Designing an antibody Fv against a putative pterin-4-alpha-carbinolamine dehydratase

The surface this antibody covers on its target, a putative pterin-4-alpha-carbinolamine dehydratase, spans several helices, a neighbouring loop and the C-terminal tail. It mixes small hydrophobic patches with polar side chains, many of them lysines. Every structure and outcome here is computed, so the rankings reflect predicted interfaces and not measured affinities.

Target sequence: MSTLTVDELVRKKCSPCEGGIPPVPADEARALLTHIEGWKLADDGTRIKRSWTAKNFMAAIDFFNKVAELAEQDGHHPDLHLEGYRNVSIELWTHAIGGLSENDFILAAKINQLPIKIKK

Starting design: VH: QVQLQQSGAELMNPGASVKISCKSTGYPVEFQYTEWVKQRPGHGLEWMGEILAIINDRNHNEKFKGKAIFTADASSNTAYMELSSLTSEDSAVYYCARPKPGSYDYLAYWGQGTLVTVSA VL: DVLMTQTPLSLPVSLGDQASISCRSSQTLLYDDDFDDLEWYLQKPGQSPKLLIYKASNRESGVPDRVSGSGSGTDFTLKISRVEAEDLGVYYCFQTYSLPDTFGGGTKLEIK

Predicted starting complex, target first:
Amino acid sequence: MSTLTVDELVRKKCSPCEGGIPPVPADEARALLTHIEGWKLADDGTRIKRSWTAKNFMAAIDFFNKVAELAEQDGHHPDLHLEGYRNVSIELWTHAIGGLSENDFILAAKINQLPIKIKK
Amino acid sequence: QVQLQQSGAELMNPGASVKISCKSTGYPVEFQYTEWVKQRPGHGLEWMGEILAIINDRNHNEKFKGKAIFTADASSNTAYMELSSLTSEDSAVYYCARPKPGSYDYLAYWGQGTLVTVSA
Amino acid sequence: DVLMTQTPLSLPVSLGDQASISCRSSQTLLYDDDFDDLEWYLQKPGQSPKLLIYKASNRESGVPDRVSGSGSGTDFTLKISRVEAEDLGVYYCFQTYSLPDTFGGGTKLEIK
Repeated sequence: MSTLTVDELVRKKCSPCEGGIPPVPADEARALLTHIEGWKLADDGTRIKRSWTAKNFMAAIDFFNKVAELAEQDGHHPDLHLEGYRNVSIELWTHAIGGLSENDFILAAKINQLPIKIKK
Repeated sequence: QVQLQQSGAELMNPGASVKISCKSTGYPVEFQYTEWVKQRPGHGLEWMGEILAIINDRNHNEKFKGKAIFTADASSNTAYMELSSLTSEDSAVYYCARPKPGSYDYLAYWGQGTLVTVSA
Repeated sequence: DVLMTQTPLSLPVSLGDQASISCRSSQTLLYDDDFDDLEWYLQKPGQSPKLLIYKASNRESGVPDRVSGSGSGTDFTLKISRVEAEDLGVYYCFQTYSLPDTFGGGTKLEIK
């Protein structure tokens, strides 16, 4: 499973990730992220993150509700951050392995499809 | 590139029901709104409502509550609008439209329209 | 509901003319002094509507520079600096600030 397209990722469903499975290597993560707009790999290679400036507080909350429904459907949950009432960021990682799994990239690609009213 | 392909023209009897399809290619139906627009001959465009399938969110123009039902099927990547209790007032071209992925407001993609004609 | 009023209803022109179409909303479409939830669409005869302008002034990809949008709050204008044959049709403004979303009544750009 070397490199998946965004279309392939959004068609997949997250599956449980067992401990002991090696994390996605940083070079593979970078390759996937070339197709998944706006997500950046953390310096230590263990997380991916995207940020938005929402139009206002309610736009940020509405976006998080859409992300929450998606996360519940897939059984994989991101870290959600809201700061300064409209500055949104989402981090993805897999707790069971302390790093990145395919699930993190599946959810990133799906989150990118969701509607958000953004500033500018 | 996203394309929206609508089902063909329909000639219907009064009192019947019709289901119009809107198949998307290039981007999943369930993660973004599908909008429905009516255009009667000699009239302008009229927003009927929308569906965001992942959260089961449906918003209707009040004029069309009870007339139109919006659904989506992720496996076929198709949105549907069902019109019930057809009258001559329902004779129109019906469009589906969708915003760009990760956007909210502006309808970048339009179906070709579906002509519904209700006989007298 | 947000009422969208377009003027004129019909705009006869000669090719090469400048055209100007007004759209007024019954309430502000401006979010937090940032952008307006106002779009412009063109429907050519026998075709689906096509997005021209979003956020009141941003041109969609493939829309020529002679087509521009301006205005904010409640008053919006679409201008065509030099009308060409492919510009003919019915122009609609559209607001997504408040549900239900509403179109203006349309302005038909046609040859004199």

Numbering runs sequentially along each chain and follows no antibody scheme. Binder residues carry VH or VL, and residues without a prefix belong to the target. Each mutant is made from, and compared with, the best design so far, called the template.

1. Q: VL Y31, in CDR-L1, rests against K55. What happens with VL Y31Q?
A: The mutant ranks worse. No reliable bound structure emerges, so its contacts are unknown. The aromatic ring may give the lysine's long side chain a platform that glutamine cannot.

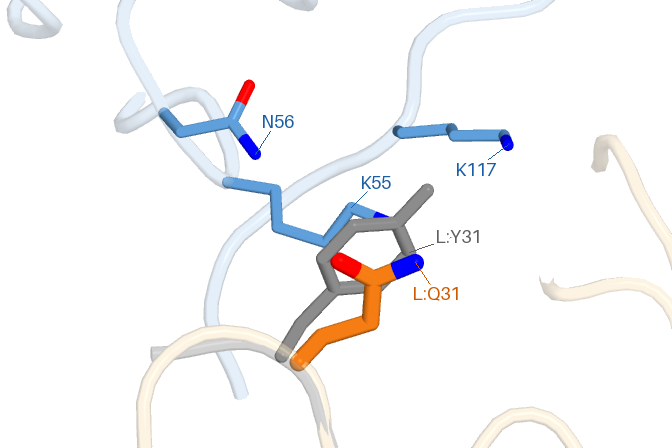
VL Y31Q beside K55, N56 and K117, with the old side chain gray, the new one orange and target residues blue. Each close-up shows one of several predicted models, with close polar atoms joined by dashes; some don't hold up in repeat predictions, and the text doesn't count them.

2. Q: VH Q32, in CDR-H1, only grazes Q113 and P115. How does VH Q32E fare?
A: It is predicted to bind more weakly, and its placement on the target is uncertain. Glutamate has nearly the shape of glutamine, so the added charge or the missing hydrogen-bond donor is the likely cause.

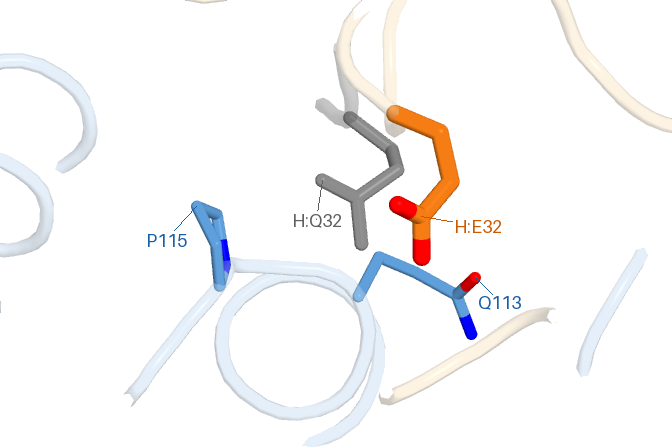
VH Q32E with target residues Q113 and P115.

3. Q: In CDR-H3, VH Y104 lies against P115 and K117. What does VH Y104I, an aliphatic replacement, do?
A: This mutant ranks worse and yields no trustworthy pose. Isoleucine branches next to the backbone and may fit poorly against the target's tail.

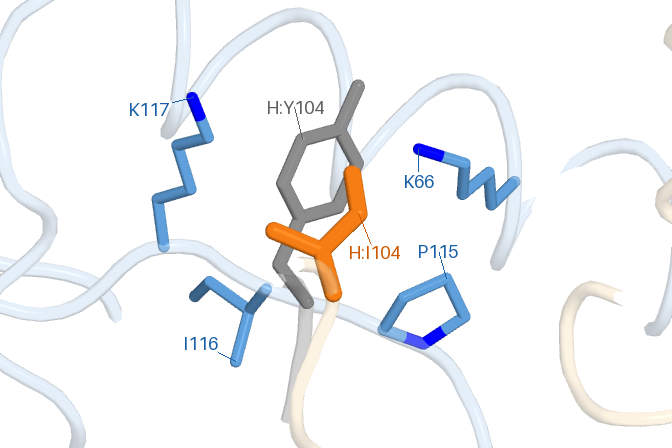
VH Y104I near K66, P115, I116 and K117.

4. Q: VH Y104A cuts the same tyrosine, which touches P115 and K117, down to a methyl group. How does it compare?
A: It ranks better and becomes the template. Alanine keeps the contact with K117 and gives up P115. The ring is evidently dispensable, which suggests that isoleucine's problem is its shape and that a small residue sits more comfortably here.

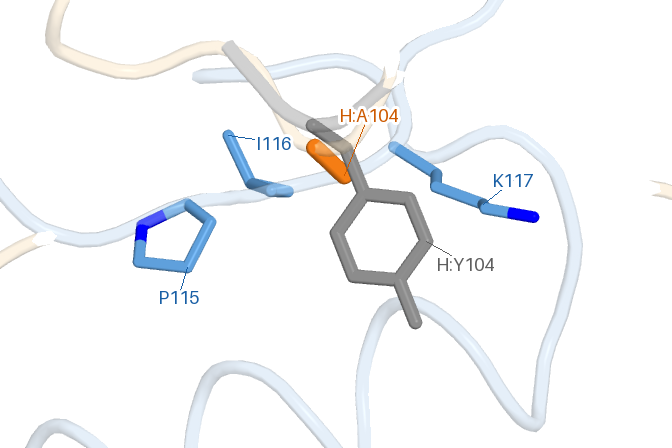
VH Y104A beside P115, I116 and K117.

5. Q: VH P101, also in CDR-H3, now just brushes N112 and Q113. What comes of VH P101I?
A: Predicted binding is weaker, and the complex cannot be modelled with confidence. Proline restricts the backbone, so its value may lie in shaping the loop more than in touching the target.

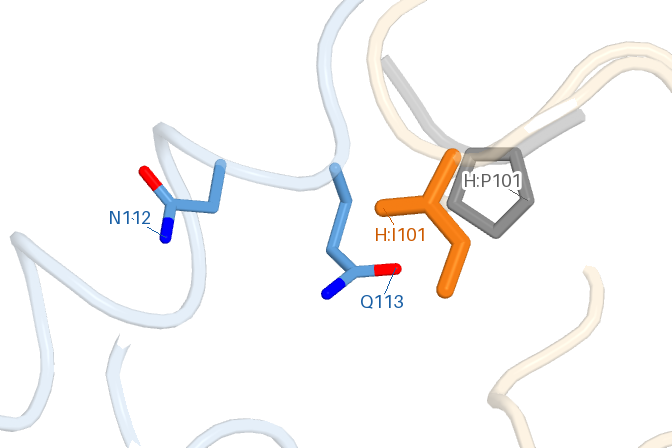
VH P101I with N112 and Q113.

6. Q: Leucine branches farther from the backbone than isoleucine. What if VH P101L puts it at that light contact with N112 and Q113?
A: The mutant ranks worse, again without a dependable pose. Moving the branch does not help, which points to the loss of proline itself.

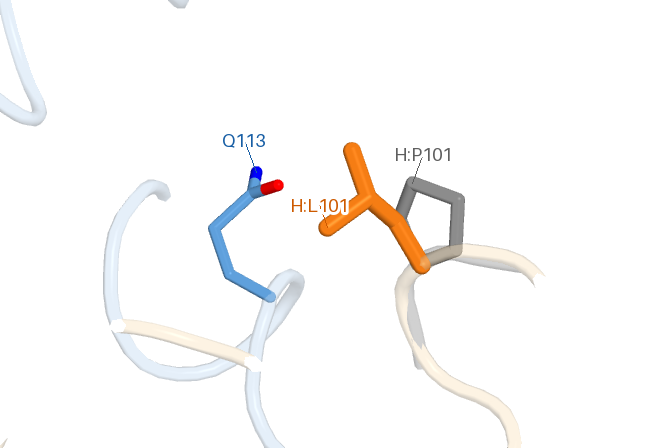
VH P101L next to Q113.

7. Q: VL F35, in CDR-L1, leans on K55 and K119. What is the effect of adding a hydroxyl through VL F35Y?
A: The mutant is predicted to bind more tightly and is carried forward. Tyrosine keeps both lysine contacts, touches I118 and hydrogen-bonds to that residue's backbone, although VL Y31 loses its packing against K55. The hydroxyl probably anchors the tail while the ring continues to support the lysines.

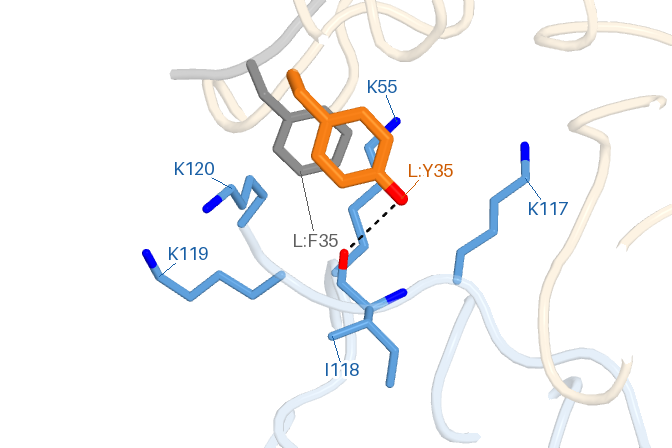
VL F35Y among K55, K117, I118, K119 and K120.

8. Q: VH P101 still only skims N112 and Q113. Where does VH P101V, with a side chain near proline's size, rank?
A: It ranks worse than the template. Valine settles against Q113, but the backbone hydrogen bond between VH G102 and Q113 disappears. Together with the isoleucine and leucine results, this suggests that proline holds its neighbour in position for that bond.

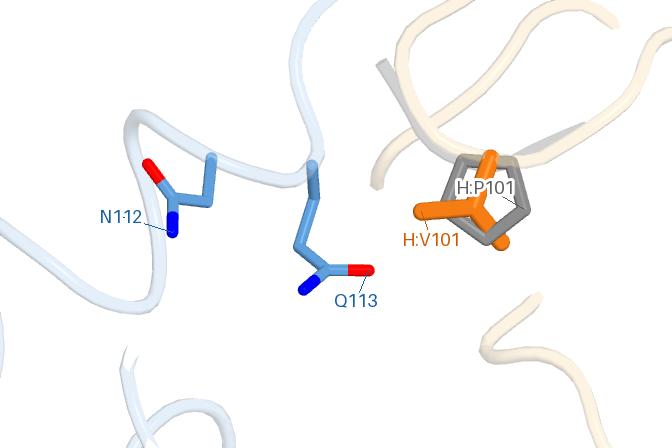
VH P101V beside N112 and Q113.

9. Q: VH I54, in CDR-H2, hydrogen-bonds to Q73 through its backbone. What follows from VH I54A?
A: The mutant ranks better and is the new template. The bond to Q73 survives, since it does not use the binder's side chain, and neighbouring VH I55 now reaches L70. Removing bulk may let the loop sit closer to the helix.

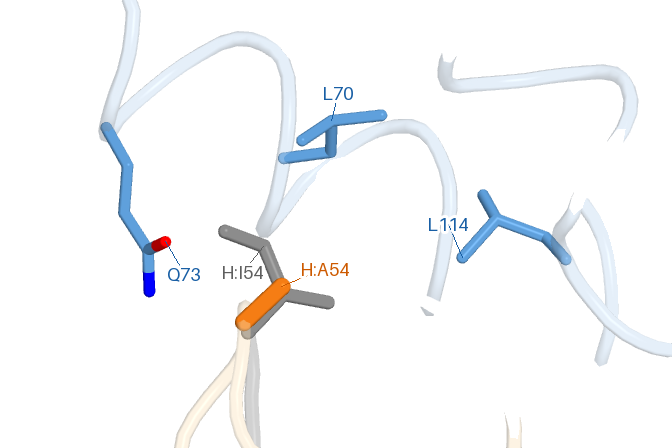
VH I54A with L70, Q73 and L114.

10. Q: VH K100, in CDR-H3, has no lasting contact with the target. What does VH K100P do?
A: Tighter binding is predicted, so the mutation joins the template. Proline makes no steady contact either, but VH A104 now lies against P115 and I116 and forms a backbone-to-backbone hydrogen bond with I116. Meanwhile VH D105 loses its contact and salt bridge with K117. Proline probably sets the loop in a shape that pairs with the tail, outweighing that loss.

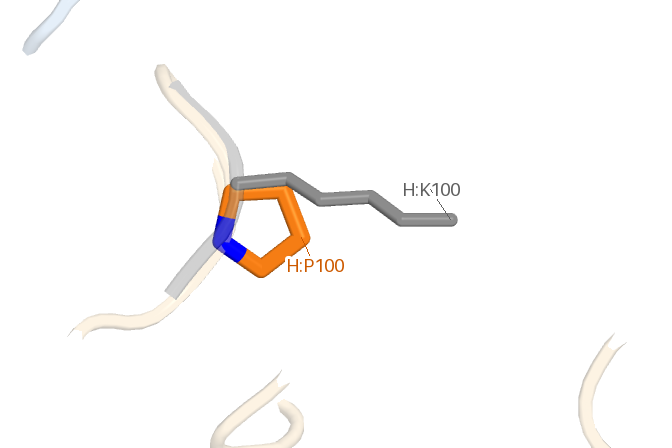
VH K100P, with no target residue near enough to be drawn.

11. Q: VH I55, in CDR-H2, touches K66, E69 and L70. How does VH I55V, one carbon shorter, fare?
A: It ranks worse. Valine keeps K66 and E69 but misses L70, and VH A104 loses its backbone bond with I116. New contacts appear (VH P101 with Q113, VL D34 with K119, and a backbone bond from VH G102 to N112) but apparently do not compensate. Isoleucine's reach toward hydrophobic L70 seems to matter.

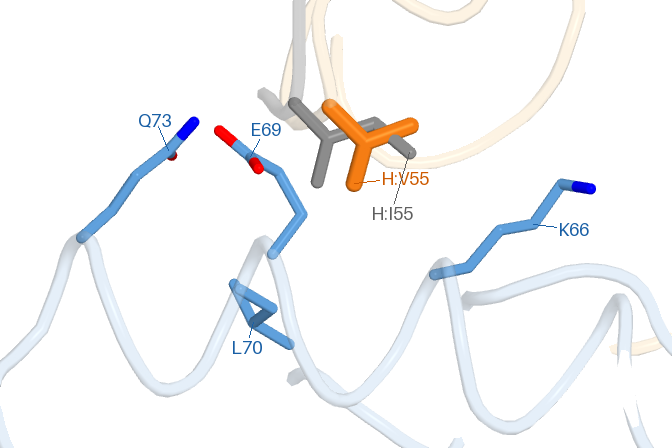
VH I55V near K66, E69, L70 and Q73.

12. Q: In CDR-H1, VH P28 sits against V10. What is the result of VH P28R?
A: The ranking is about the same, and the template stays. Arginine keeps the V10 contact while bringing its positive charge near R11. The position seems tolerant, perhaps because a flexible side chain can soften that repulsion.

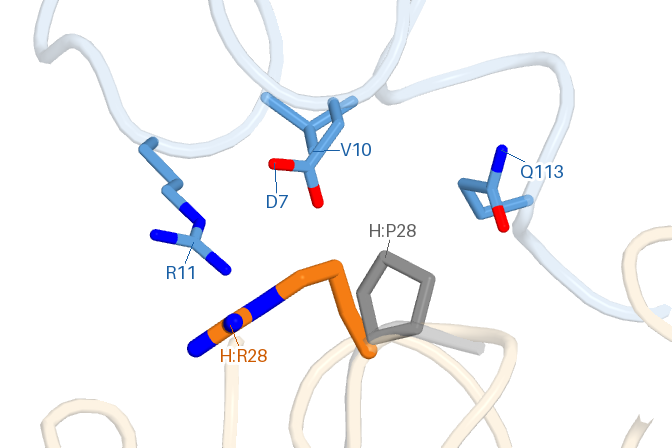
VH P28R with D7, V10, R11 and Q113.

13. Q: VH D57, in CDR-H2, scarcely reaches K66. What happens when VH D57E lengthens the side chain?
A: Predicted binding is essentially unchanged, and the mutation is not kept. Glutamate forms a salt bridge with K66, and VH Y33 gains a hydrogen bond to the same lysine. These gains do not explain the flat result, though the cost of ordering and desolvating charged side chains may offset them.

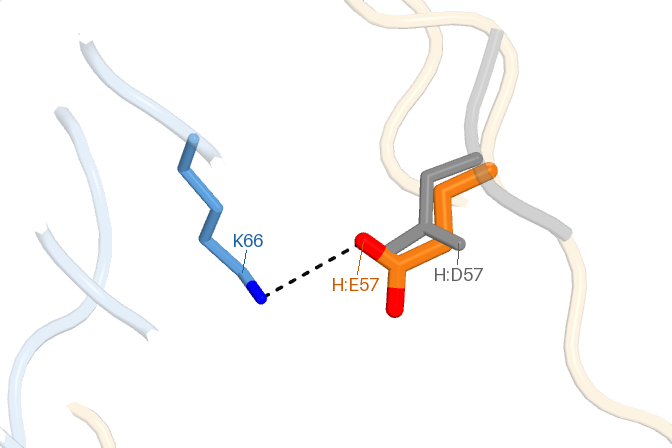
VH D57E beside K66.

14. Q: VH G102, in CDR-H3, shares a backbone-to-backbone hydrogen bond with Q113. How does VH G102R compare?
A: It ranks far worse. Arginine presses against N112 and Q113, and the backbone bond is gone. VH Y27 gains a hydrogen bond to Q113, but VH P28 loses V10, VH F31 loses L70 and VH Q32 loses P115. A large side chain here probably shifts the heavy chain enough to unseat CDR-H1.

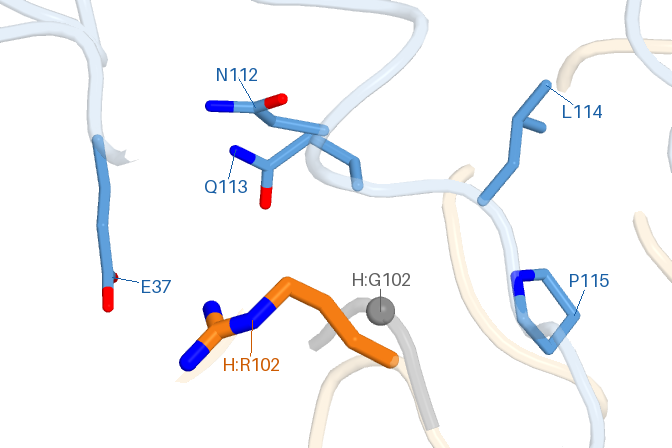
VH G102R with E37, N112, Q113, L114 and P115.

The best design overall is the template established by mutant 10, which carries VH I54A, VH K100P, VH Y104A and VL F35Y. It ranks far better than the starting design, and its interface is predicted with confidence.

Final design: VH: QVQLQQSGAELMNPGASVKISCKSTGYPVEFQYTEWVKQRPGHGLEWMGEILAAINDRNHNEKFKGKAIFTADASSNTAYMELSSLTSEDSAVYYCARPPPGSADYLAYWGQGTLVTVSA VL: DVLMTQTPLSLPVSLGDQASISCRSSQTLLYDDDYDDLEWYLQKPGQSPKLLIYKASNRESGVPDRVSGSGSGTDFTLKISRVEAEDLGVYYCFQTYSLPDTFGGGTKLEIK

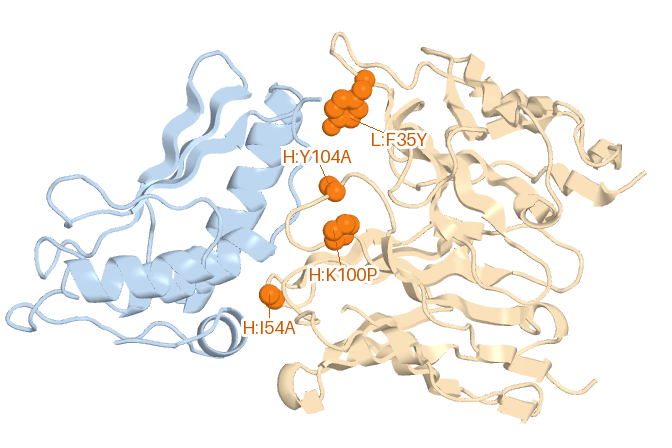
The whole final complex, with the target pale blue, the binder pale orange and the side chains that differ from the start as orange spheres.

Against this target, the predictions favor a CDR-H3 that pairs its backbone with Q113 and I116. Small residues, VH G102 and VH A104, make those bonds, and VH P100 and VH P101 probably hold them in place. Over the helices, they favor hydrophobic reach to L70 from VH I55, with a small neighbour at VH A54. VH F31, VH Y33 and VH L52 add packing around L70, K66 and P115, although no mutant tests them.

On the light chain, the predictions favor tyrosines. VL Y35 lies among K55, K119 and K120 and bonds to the I118 backbone, while VL Y31 ends up against N56. The untested VL D33 and VL D37 supply negative charge for K55, and VL D37 and VL T96 hold K117.

The changes to avoid are a bulky residue at VH 102, replacement of VH P101, isoleucine at VH 104, shortening VH I55, an acid at VH 32 and loss of the ring at VL 31. An added salt bridge to K66 brings no predicted gain, and loop shape and close fit appear to count for more.